An arginine projected from a helix at the binding site of this SGNH/GDSL hydrolase family protein from Bosea, within reach of both helices of an 82-residue minibinder. The structures and all effects on binding described here came from computation, not from experiments.

Target sequence: MQPFLPVLPAARKAMQETGRLTVVALGSSTTAGSGASAEDRSYPFVLQTELRRRLPGAEVRVLNKGVGGQSAYDMLLRMDTDVIEEKPSIVIWQTVVNDAIRDIGTERLTKILRKGIAKARAAGIDMILMDLPWLPREERYPQLDDYRAVLVKTAEQQGAALFPRYAMMKGWSRSKQFTEEELVGMDGLHLVDAGYRCLASRIADGIVAAVGDIRIRTVSKKAETVD

Starting binder: SKEKLLEKLDRQFEFYAEQFLGMLFILAERIKKSDPKDPEDQKRIRFYIKNLIQFILSGLNDLISMIYNYFFGKDDDDDDDD

This is the structural model for those sequences.
């Protein structure tokens, strides 16, 4: 599996200047944690735990802005309040799954993705798009390939990082690292705790690779130069 | 076309029916393994119910919008205004 190695200039700048890393997880059911046994088993929560452990001098926050069932357009409509106003260094945008299943139209999706990426860029926020899941019954939705192609192409053309969820889940399935029930749970669509933990760890790998070499300047609040 | 919209409606009904039933089966299993007086089990059940309600409401909104489009028709370019 090729490692996820994003370029995250806003995150690097925040770490260098303040030692703070704020991430917004914007998304639908996967981000909200459907299939997890509890909220603290969802990928945004586990990601926060992992980043705090792996960046021990940093002040890390991961904000879960997942709302189950939402389309990319629904998320675009709330991007100002849920992302821009939180002033994160990184937004992880988990979308397109519901658009593909609903077959809303690839041209419309392209417009929505471009608008969302532009909003984040104008606000100085790093964009990570999350690729679609690999589904064991993907032949049931033949349009999935077209929607994934739009997501991949748009990420490349707009210079957004793409977290390779599809390839990773397919690799986990083919290597038998997980059973289908461990990958997609009983609902046949969403991850369970183990899958969310792996998802969060692989995202954390990329973020740590992008910012983990930065020595965090720790300055006492009381006095930085008294003696 | 209206024929393609009907195919889309049929596919979406099947998807939501399968997902809803699957989520209900999972909820039933979680209830069976839960102590209603245990605060941690209460949190877990609330979390699952919240996600279930959000999924149902989103699915209903999607289906109603598609039905409305089928009968009352809007332009093919139905991206947002701005």
């Amino acid at each position: 599996m090729q490692p996820f190695l994003p370029v995250l200039p806003a995150a690097r700048k925040a770490m260098q200047e303040t030692g703070r890393l704020t991430v917004v997880a914007l998304g639908s059911s996967t981000t909200a944690g459907s299939g997890a046994s509890a909220e603290d088993r969802s990928y945004p929560f586990v990601l926060q735990t992992e980043l705090r452990r792996r960046l021990p001098g940093a002040e890390v926050r991961v904000l879960n802005k997942g709302v189950g069932g939402q389309s990319a357009y629904d998320m675009l409509l709330r991007m100002d309040t849920d992302v821009i106003e939180e002033k994160p260094s990184i937004v992880i945008w988990q979308t397109v799954v519901n658009d593909a299943i609903r077959d809303i139209g690839t041209e419309r999706l392209t417009k929505i993705l471009r608008k969302g990426i532009a909003k984040a860029r104008a606000a100085g926020i790093d964009m990570i798009l999350m690729d679609l899941p690999w589904l064991p019954r993907e032949e049931r939705y033949p349009q999935l390939d077209d929607y994934r192609a739009v997501l991949v192409k748009t990420a490349e053309q707009q210079g957004a990082a793409l977290f390779p969820r599809y390839a990773m889940m397919k690799g986990w399935s083919r290597s038998k690292q997980f059973t289908e029930e461990e990958l997609v749970g009983m609902d046949g669509l969403h991850l369970v705790d183990a899958g969310y933990r792996c998802l969060a760890s692989r995202i954390a790998d990329g973020i740590v690779a992008a910012v983990g070499d930065i020595r965090i300047r720790t300055v006492s609040k009381k006095a930085e130069t008294v003696d | 076309s209206k024929e393609k919209l009907l195919e889309k409606l049929d596919r979406q009904f099947e998807f939501y029916a399968e997902q809803f039933l699957g989520m209900l089966f999972i909820l039933a299993e979680r209830i069976k393994k839960s102590d209603p007086k245990d605060p941690e089990d209460q949190k877990r059940i609330r979390f699952y119910i919240k996600n279930l309600i959000q999924f149902i409401l989103s699915g209903l909104n999607d289906l109603i919008s598609m039905i409305y489009n089928y009968f009352f028709g809007k332009d093919d370019d139905d991206d947002d205004d701005d």

That arginine, target Arg102, met binder Gln12 and Tyr16 from helix 1 and Asp62 from helix 2. Helix 1 also lay against target Ile101, Tyr141 and Leu189, while helix 2 crossed the glycine-rich loops around target Gly33 and Gly68.

The first trial, I26Q, replaced a helix 1 isoleucine that rested on target Met186. Predicted affinity was much higher, and this became the running best. Gln26 only grazed target Gly35, while binder Gln54 gained contact with target Val67. A polar side chain may suit the nearby loop backbone, though the contacts hardly explained so large a gain.

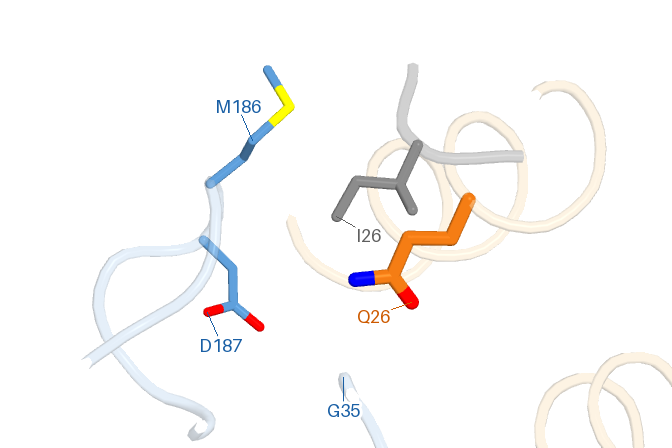
I26Q near target Gly35, Met186 and Asp187, with the old side chain gray, the new one orange and target residues blue. These views use one predicted model apiece and draw its polar contacts as dashes; the discussion ignores those that don't recur across predictions.

Q19E altered a glutamine lying loosely against target Asp187, Leu189 and His190. The modelled interface deteriorated. Glu19 hydrogen-bonded to target Ser29, but probably paid for placing a negative charge near Asp187 and a leucine.

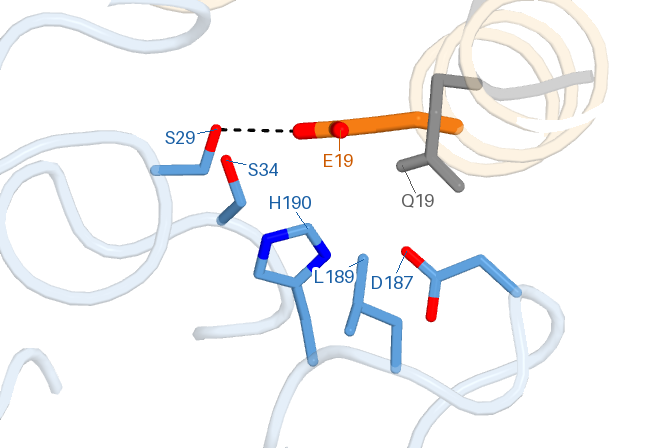
Q19E with target Ser29, Asp187, Leu189 and His190.

In K8E+M23R+F25W, Lys8 had bonded to the backbone of target Asp103, Met23 had no regular partner, and Phe25 had leaned on target Met186. By the model, binding became far less likely. No reliable pose emerged, so the cause could not be traced.

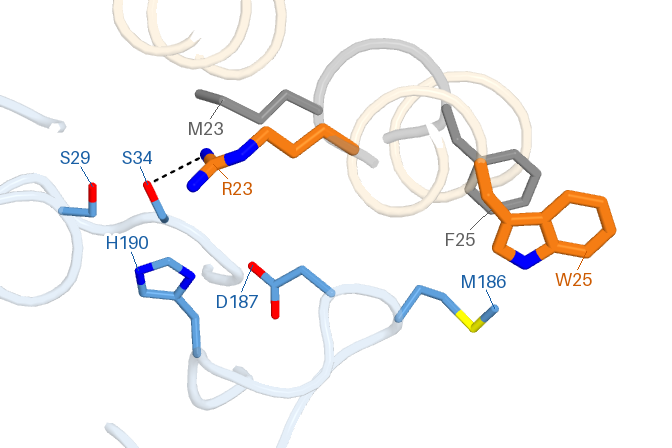
M23R and F25W near target Ser34, Met186 and Asp187.

Q19M returned to the glutamine beside target Asp187 and Leu189. Predicted affinity was lower. Met19 packed against both, while helix 2 rearranged its bonds to target Gly68 and Gly69. Hydrophobic contact alone was evidently insufficient, and methionine may have been too long.

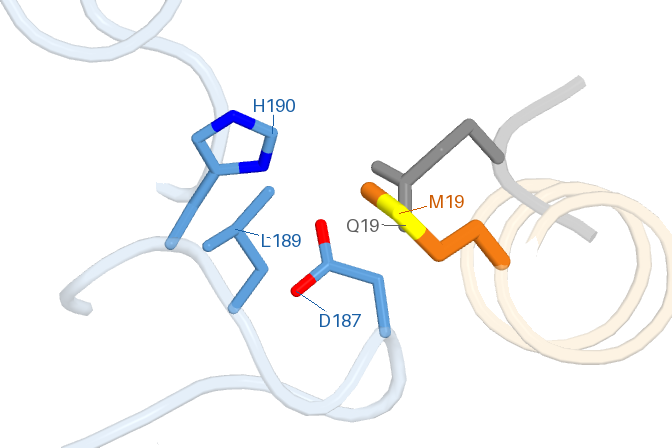
Q19M beside target Asp187, Leu189 and His190.

E18K+Q54D+D62L removed the salt bridges from Glu18 to target Arg140 and from Asp62 to target Arg102, and shortened the residue on target Val67. The set was computed to be favorable and was carried forward. Lys18 lay against target Asp187, Asp54 stayed on Val67, and Leu62 packed on Arg102. Binder Glu14 took over the bridge to Arg140, and binder Phe15 reached target Val97. Neither original charge pair seemed essential, though no single change could be credited.

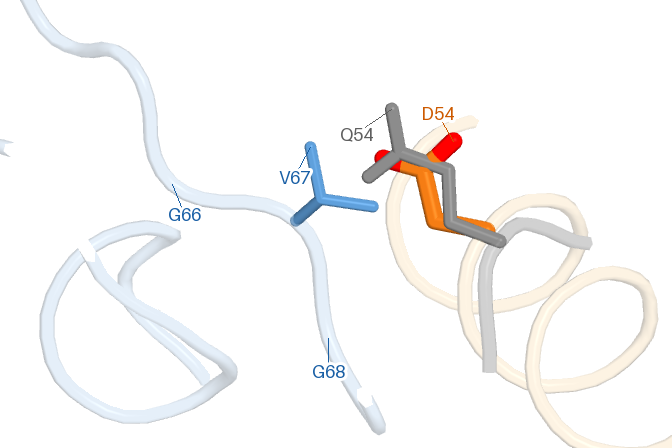
Q54D beside target Gly66, Val67 and Gly68.

Next came Y16D+I31A+R44E. Tyr16 had hydrogen-bonded to target Asn98 and Arg102 and packed on Ile101, Ile31 had no lasting contact, and Arg44 sat on target Ala38. The model rated this variant less likely to bind. Glu44 added a bond to the backbone of target Glu39, but Asp16 held nothing steadily, making the lost ring a plausible cause.

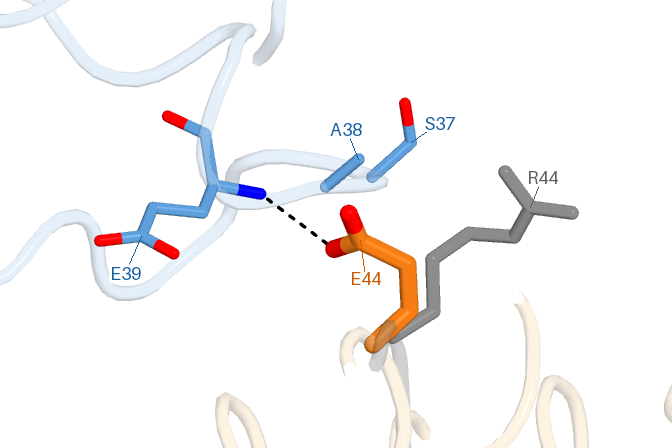
R44E with target Ser37, Ala38 and Glu39.

K8L+F55Y+D78E changed a lysine salt-bridged to target Asp103, a phenylalanine skimming target Gly68, and a free tail residue. Predicted affinity was much lower. Tyr55 settled on target Gly69, but Leu8 scarcely reached Asp103, and binder Phe15 and Tyr16 both lost contacts. Removing the lysine may have loosened helix 1.

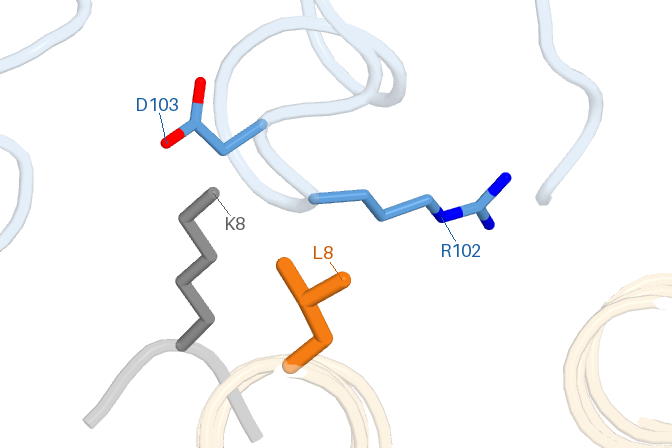
K8L near target Arg102 and Asp103, with the old binder laid onto the new pose.

In S58N+L62A, Ser58 had bonded to the backbone of target Gly68 and touched Gly69, while Leu62 lay on target Arg102. The modelled interface improved, giving a new running best. Asn58 kept the serine's contacts, reached target Gln70 and made a backbone hydrogen bond with Arg102. Ala62 still touched that arginine, so a longer polar residue and a smaller neighbor may have fitted well together.

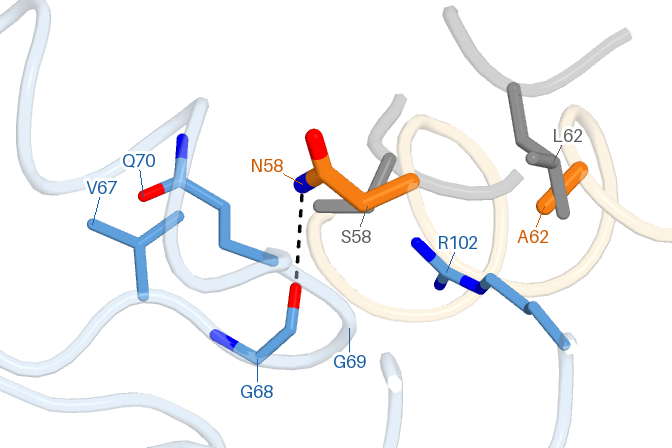
S58N and L62A with target Gly68, Gly69, Gln70 and Arg102.

R30E+R44D+F55Y involved an arginine brushing target Ser37, another resting on target Ala38, and the phenylalanine near target Gly68. The combination was computed to be strongly unfavorable. It yielded no trustworthy pose. New acids near target Glu39 could have been responsible, but Tyr55 had now appeared in two steep predicted losses.

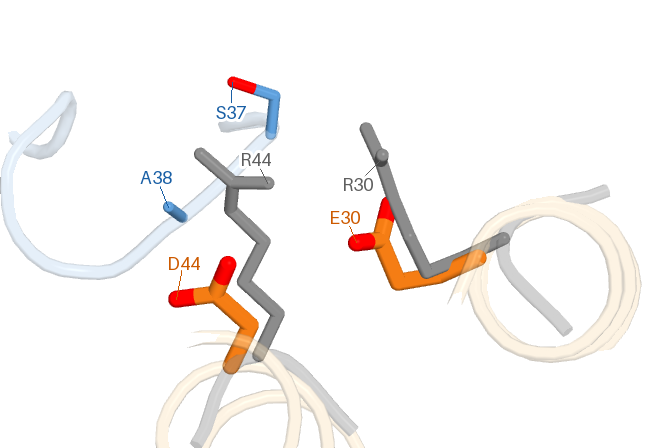
R44D and R30E near target Ser37 and Ala38.

For Q19V+Q42R+G59Q, Gln19 had packed on target Leu189 and His190, Gln42 had no stable partner, and Gly59 lay faintly against target Gly69 and Arg102. Predicted affinity was higher, and all three changes were kept. Val19 touched target Asp187 and Leu189, Gln59 hydrogen-bonded to Arg102, and Arg42 stayed free. Compact valine may have fitted where methionine and glutamate had not, although Gln59 could equally explain the gain.

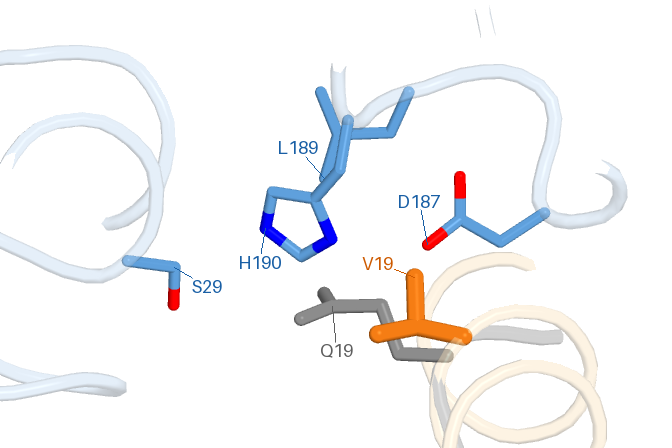
Q19V with target Asp187, Leu189 and His190.

Q12Y+F47T+D82Q replaced a glutamine on target Arg102, a ring spanning target Gly33, Ala38 and Glu39, and a tail residue grazing target Tyr73, Leu76 and Lys115. Binding became less likely, by the model. Tyr12 stayed on Arg102 and Gln82 bonded to target Arg108, but Thr47 hardly reached Glu39. Threonine was probably too small to cover that loop.

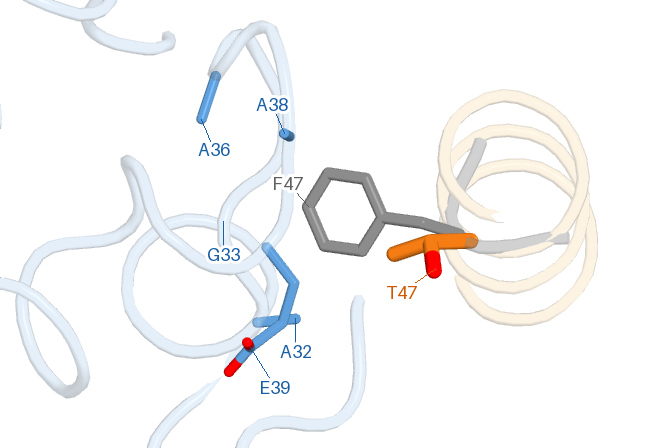
F47T against target Gly33, Ala38 and Glu39.

Before F15K+V19A+F25Y, Phe15 nestled among target Val97, Ile101, Leu135, Tyr141 and Leu189, with Val19 on Asp187 and Leu189 and Phe25 on Met186. The modelled interface deteriorated. Lys15 retained only Tyr141, Ala19 lost Leu189, and Tyr25 drew back from Met186. Thinner hydrophobic packing was the likely cost.

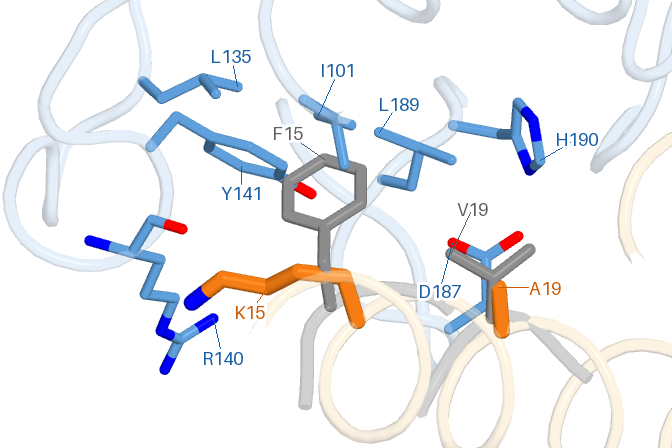
F15K and V19A among target Ile101, Leu135, Tyr141, Asp187 and Leu189.

D80L changed a tail aspartate with no steady partner. Predicted affinity was essentially unchanged, so the running best stood. Leu80 packed on target Tyr73, Arg108, Ile112 and Lys115, but ordering a flexible tail may have cost as much as it returned.

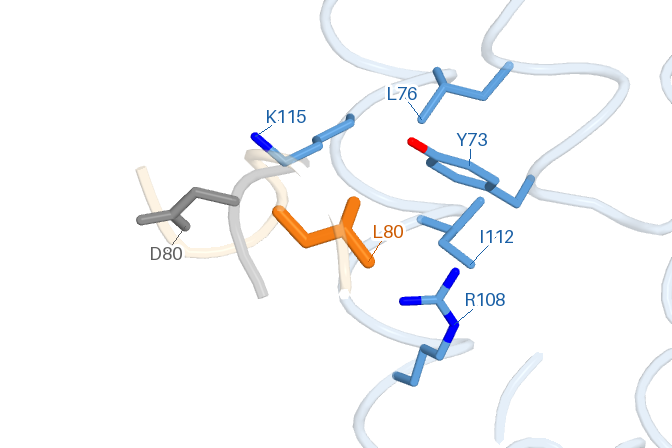
D80L with target Tyr73, Arg108, Ile112 and Lys115.

In R11V+Y48K, Arg11 had bonded to the backbone of target Ile101 and touched Tyr141 and Gln143, while Tyr48 bonded to the backbone of target Ala36 and Ser37. The pair was computed to be about neutral and was not adopted. Val11 kept Tyr141 and Lys48 kept the bond to Ala36, suggesting that the other contacts were replaceable.

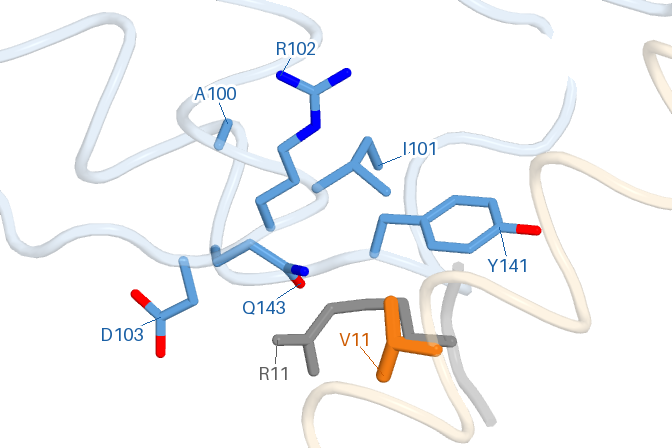
R11V near target Ile101, Tyr141 and Gln143.

Y16W+F25E+N51Q changed the tyrosine on target Asn98 and Ile101, the phenylalanine on target Met186, and an asparagine skimming target Ala32, Gly33 and Ser34. The modelled interface held level, leaving the running best in place. Trp16 covered Asn98 and Ile101, and Gln51 packed on Ala32 and Ser34, perhaps offsetting Glu25's retreat from Met186.

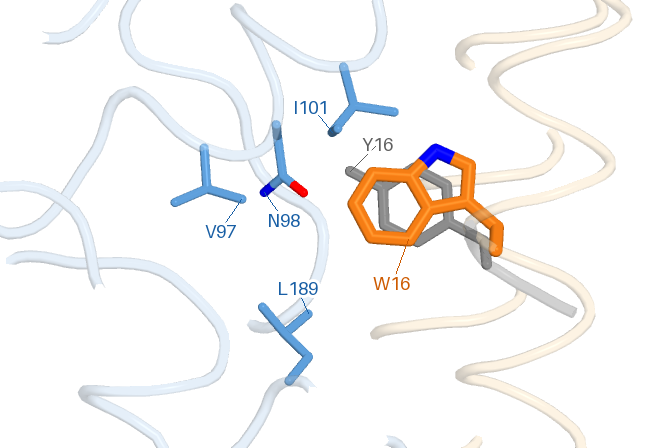
Y16W with target Val97, Asn98 and Ile101.

R11E+F47M+N58L replaced the arginine on target Ile101, the ring on target Gly33 and Ala38, and the asparagine bonded to target Gly68. Predicted affinity was far lower. Without a dependable pose the cause stayed uncertain, though leucine's side chain could not have supplied that hydrogen bond.

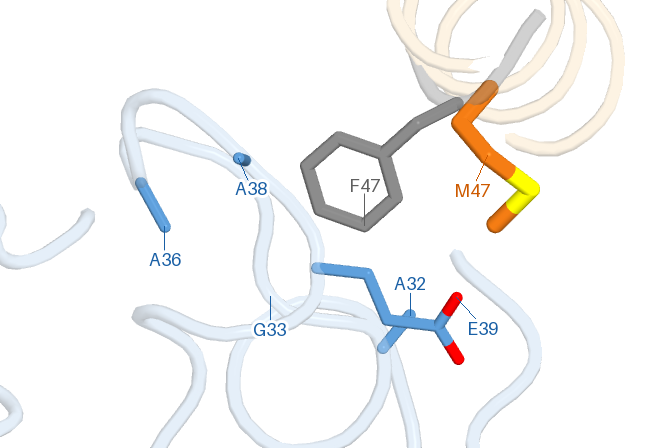
F47M near target Gly33, Ala38 and Glu39, with the variant laid onto the earlier design's pose.

K18E+D79R+D81E changed the lysine on target Asp187 and tail residues that brushed target Arg108, Lys111 and Tyr73. By the model, binding was about as likely as before, and the changes were dropped. Glu18 regained its bridge to target Arg140, while Arg79 sat near the like-charged Arg108. These effects may have been small or may have cancelled.

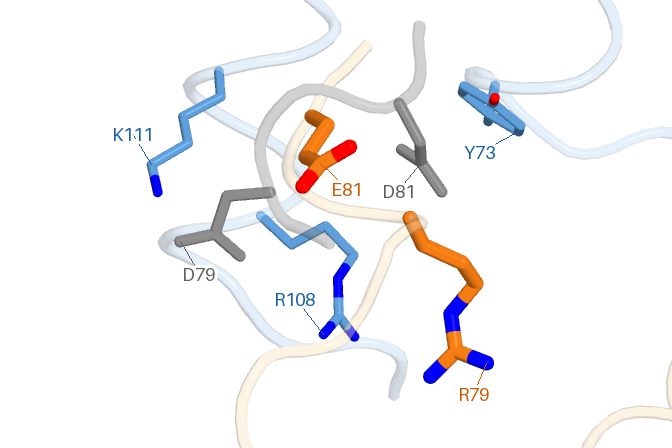
D81E and D79R near target Tyr73, Arg108 and Lys111.

The best design overall carried E18K+Q19V+I26Q+Q42R+Q54D+S58N+G59Q+D62A. Its modelled interface was confident, and its predicted affinity was much higher than at the start.

Final binder: SKEKLLEKLDRQFEFYAKVFLGMLFQLAERIKKSDPKDPEDRKRIRFYIKNLIDFILNQLNALISMIYNYFFGKDDDDDDDD

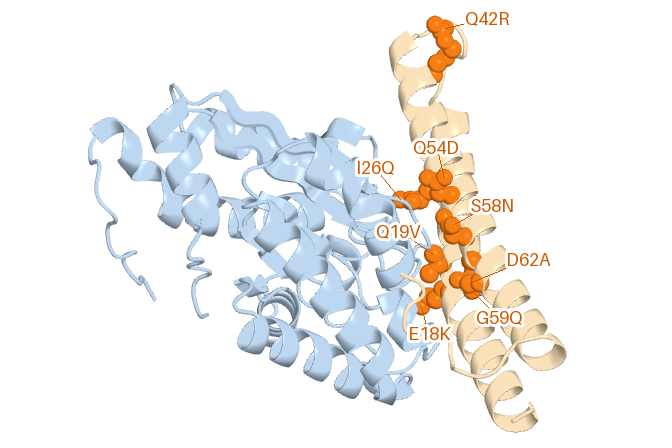
The final complex, with the target pale blue, the binder pale orange and side chains that differ from the start as orange spheres.

On binder helix 1, the predictions favored Phe15 in the hydrophobic patch around target Ile101, Tyr141 and Leu189, an aromatic residue at 16, and compact valine at 19. They also favored lysine at 8 beside target Asp103 and glutamine at 26 near target Gly35, the only gain isolated to one change. On helix 2, they favored Phe47 across the target's Gly33 loop, Asn58 bonding to target Gly68, and neutral Gln59 and Ala62 around target Arg102.

The predictions argued against glutamate or methionine at binder position 19. Less certainly, because these came in combinations, they disfavored losing the rings at 15, 16 or 47, tyrosine at 55, and acids at 44. Extra contacts from the acidic tail brought no computed benefit.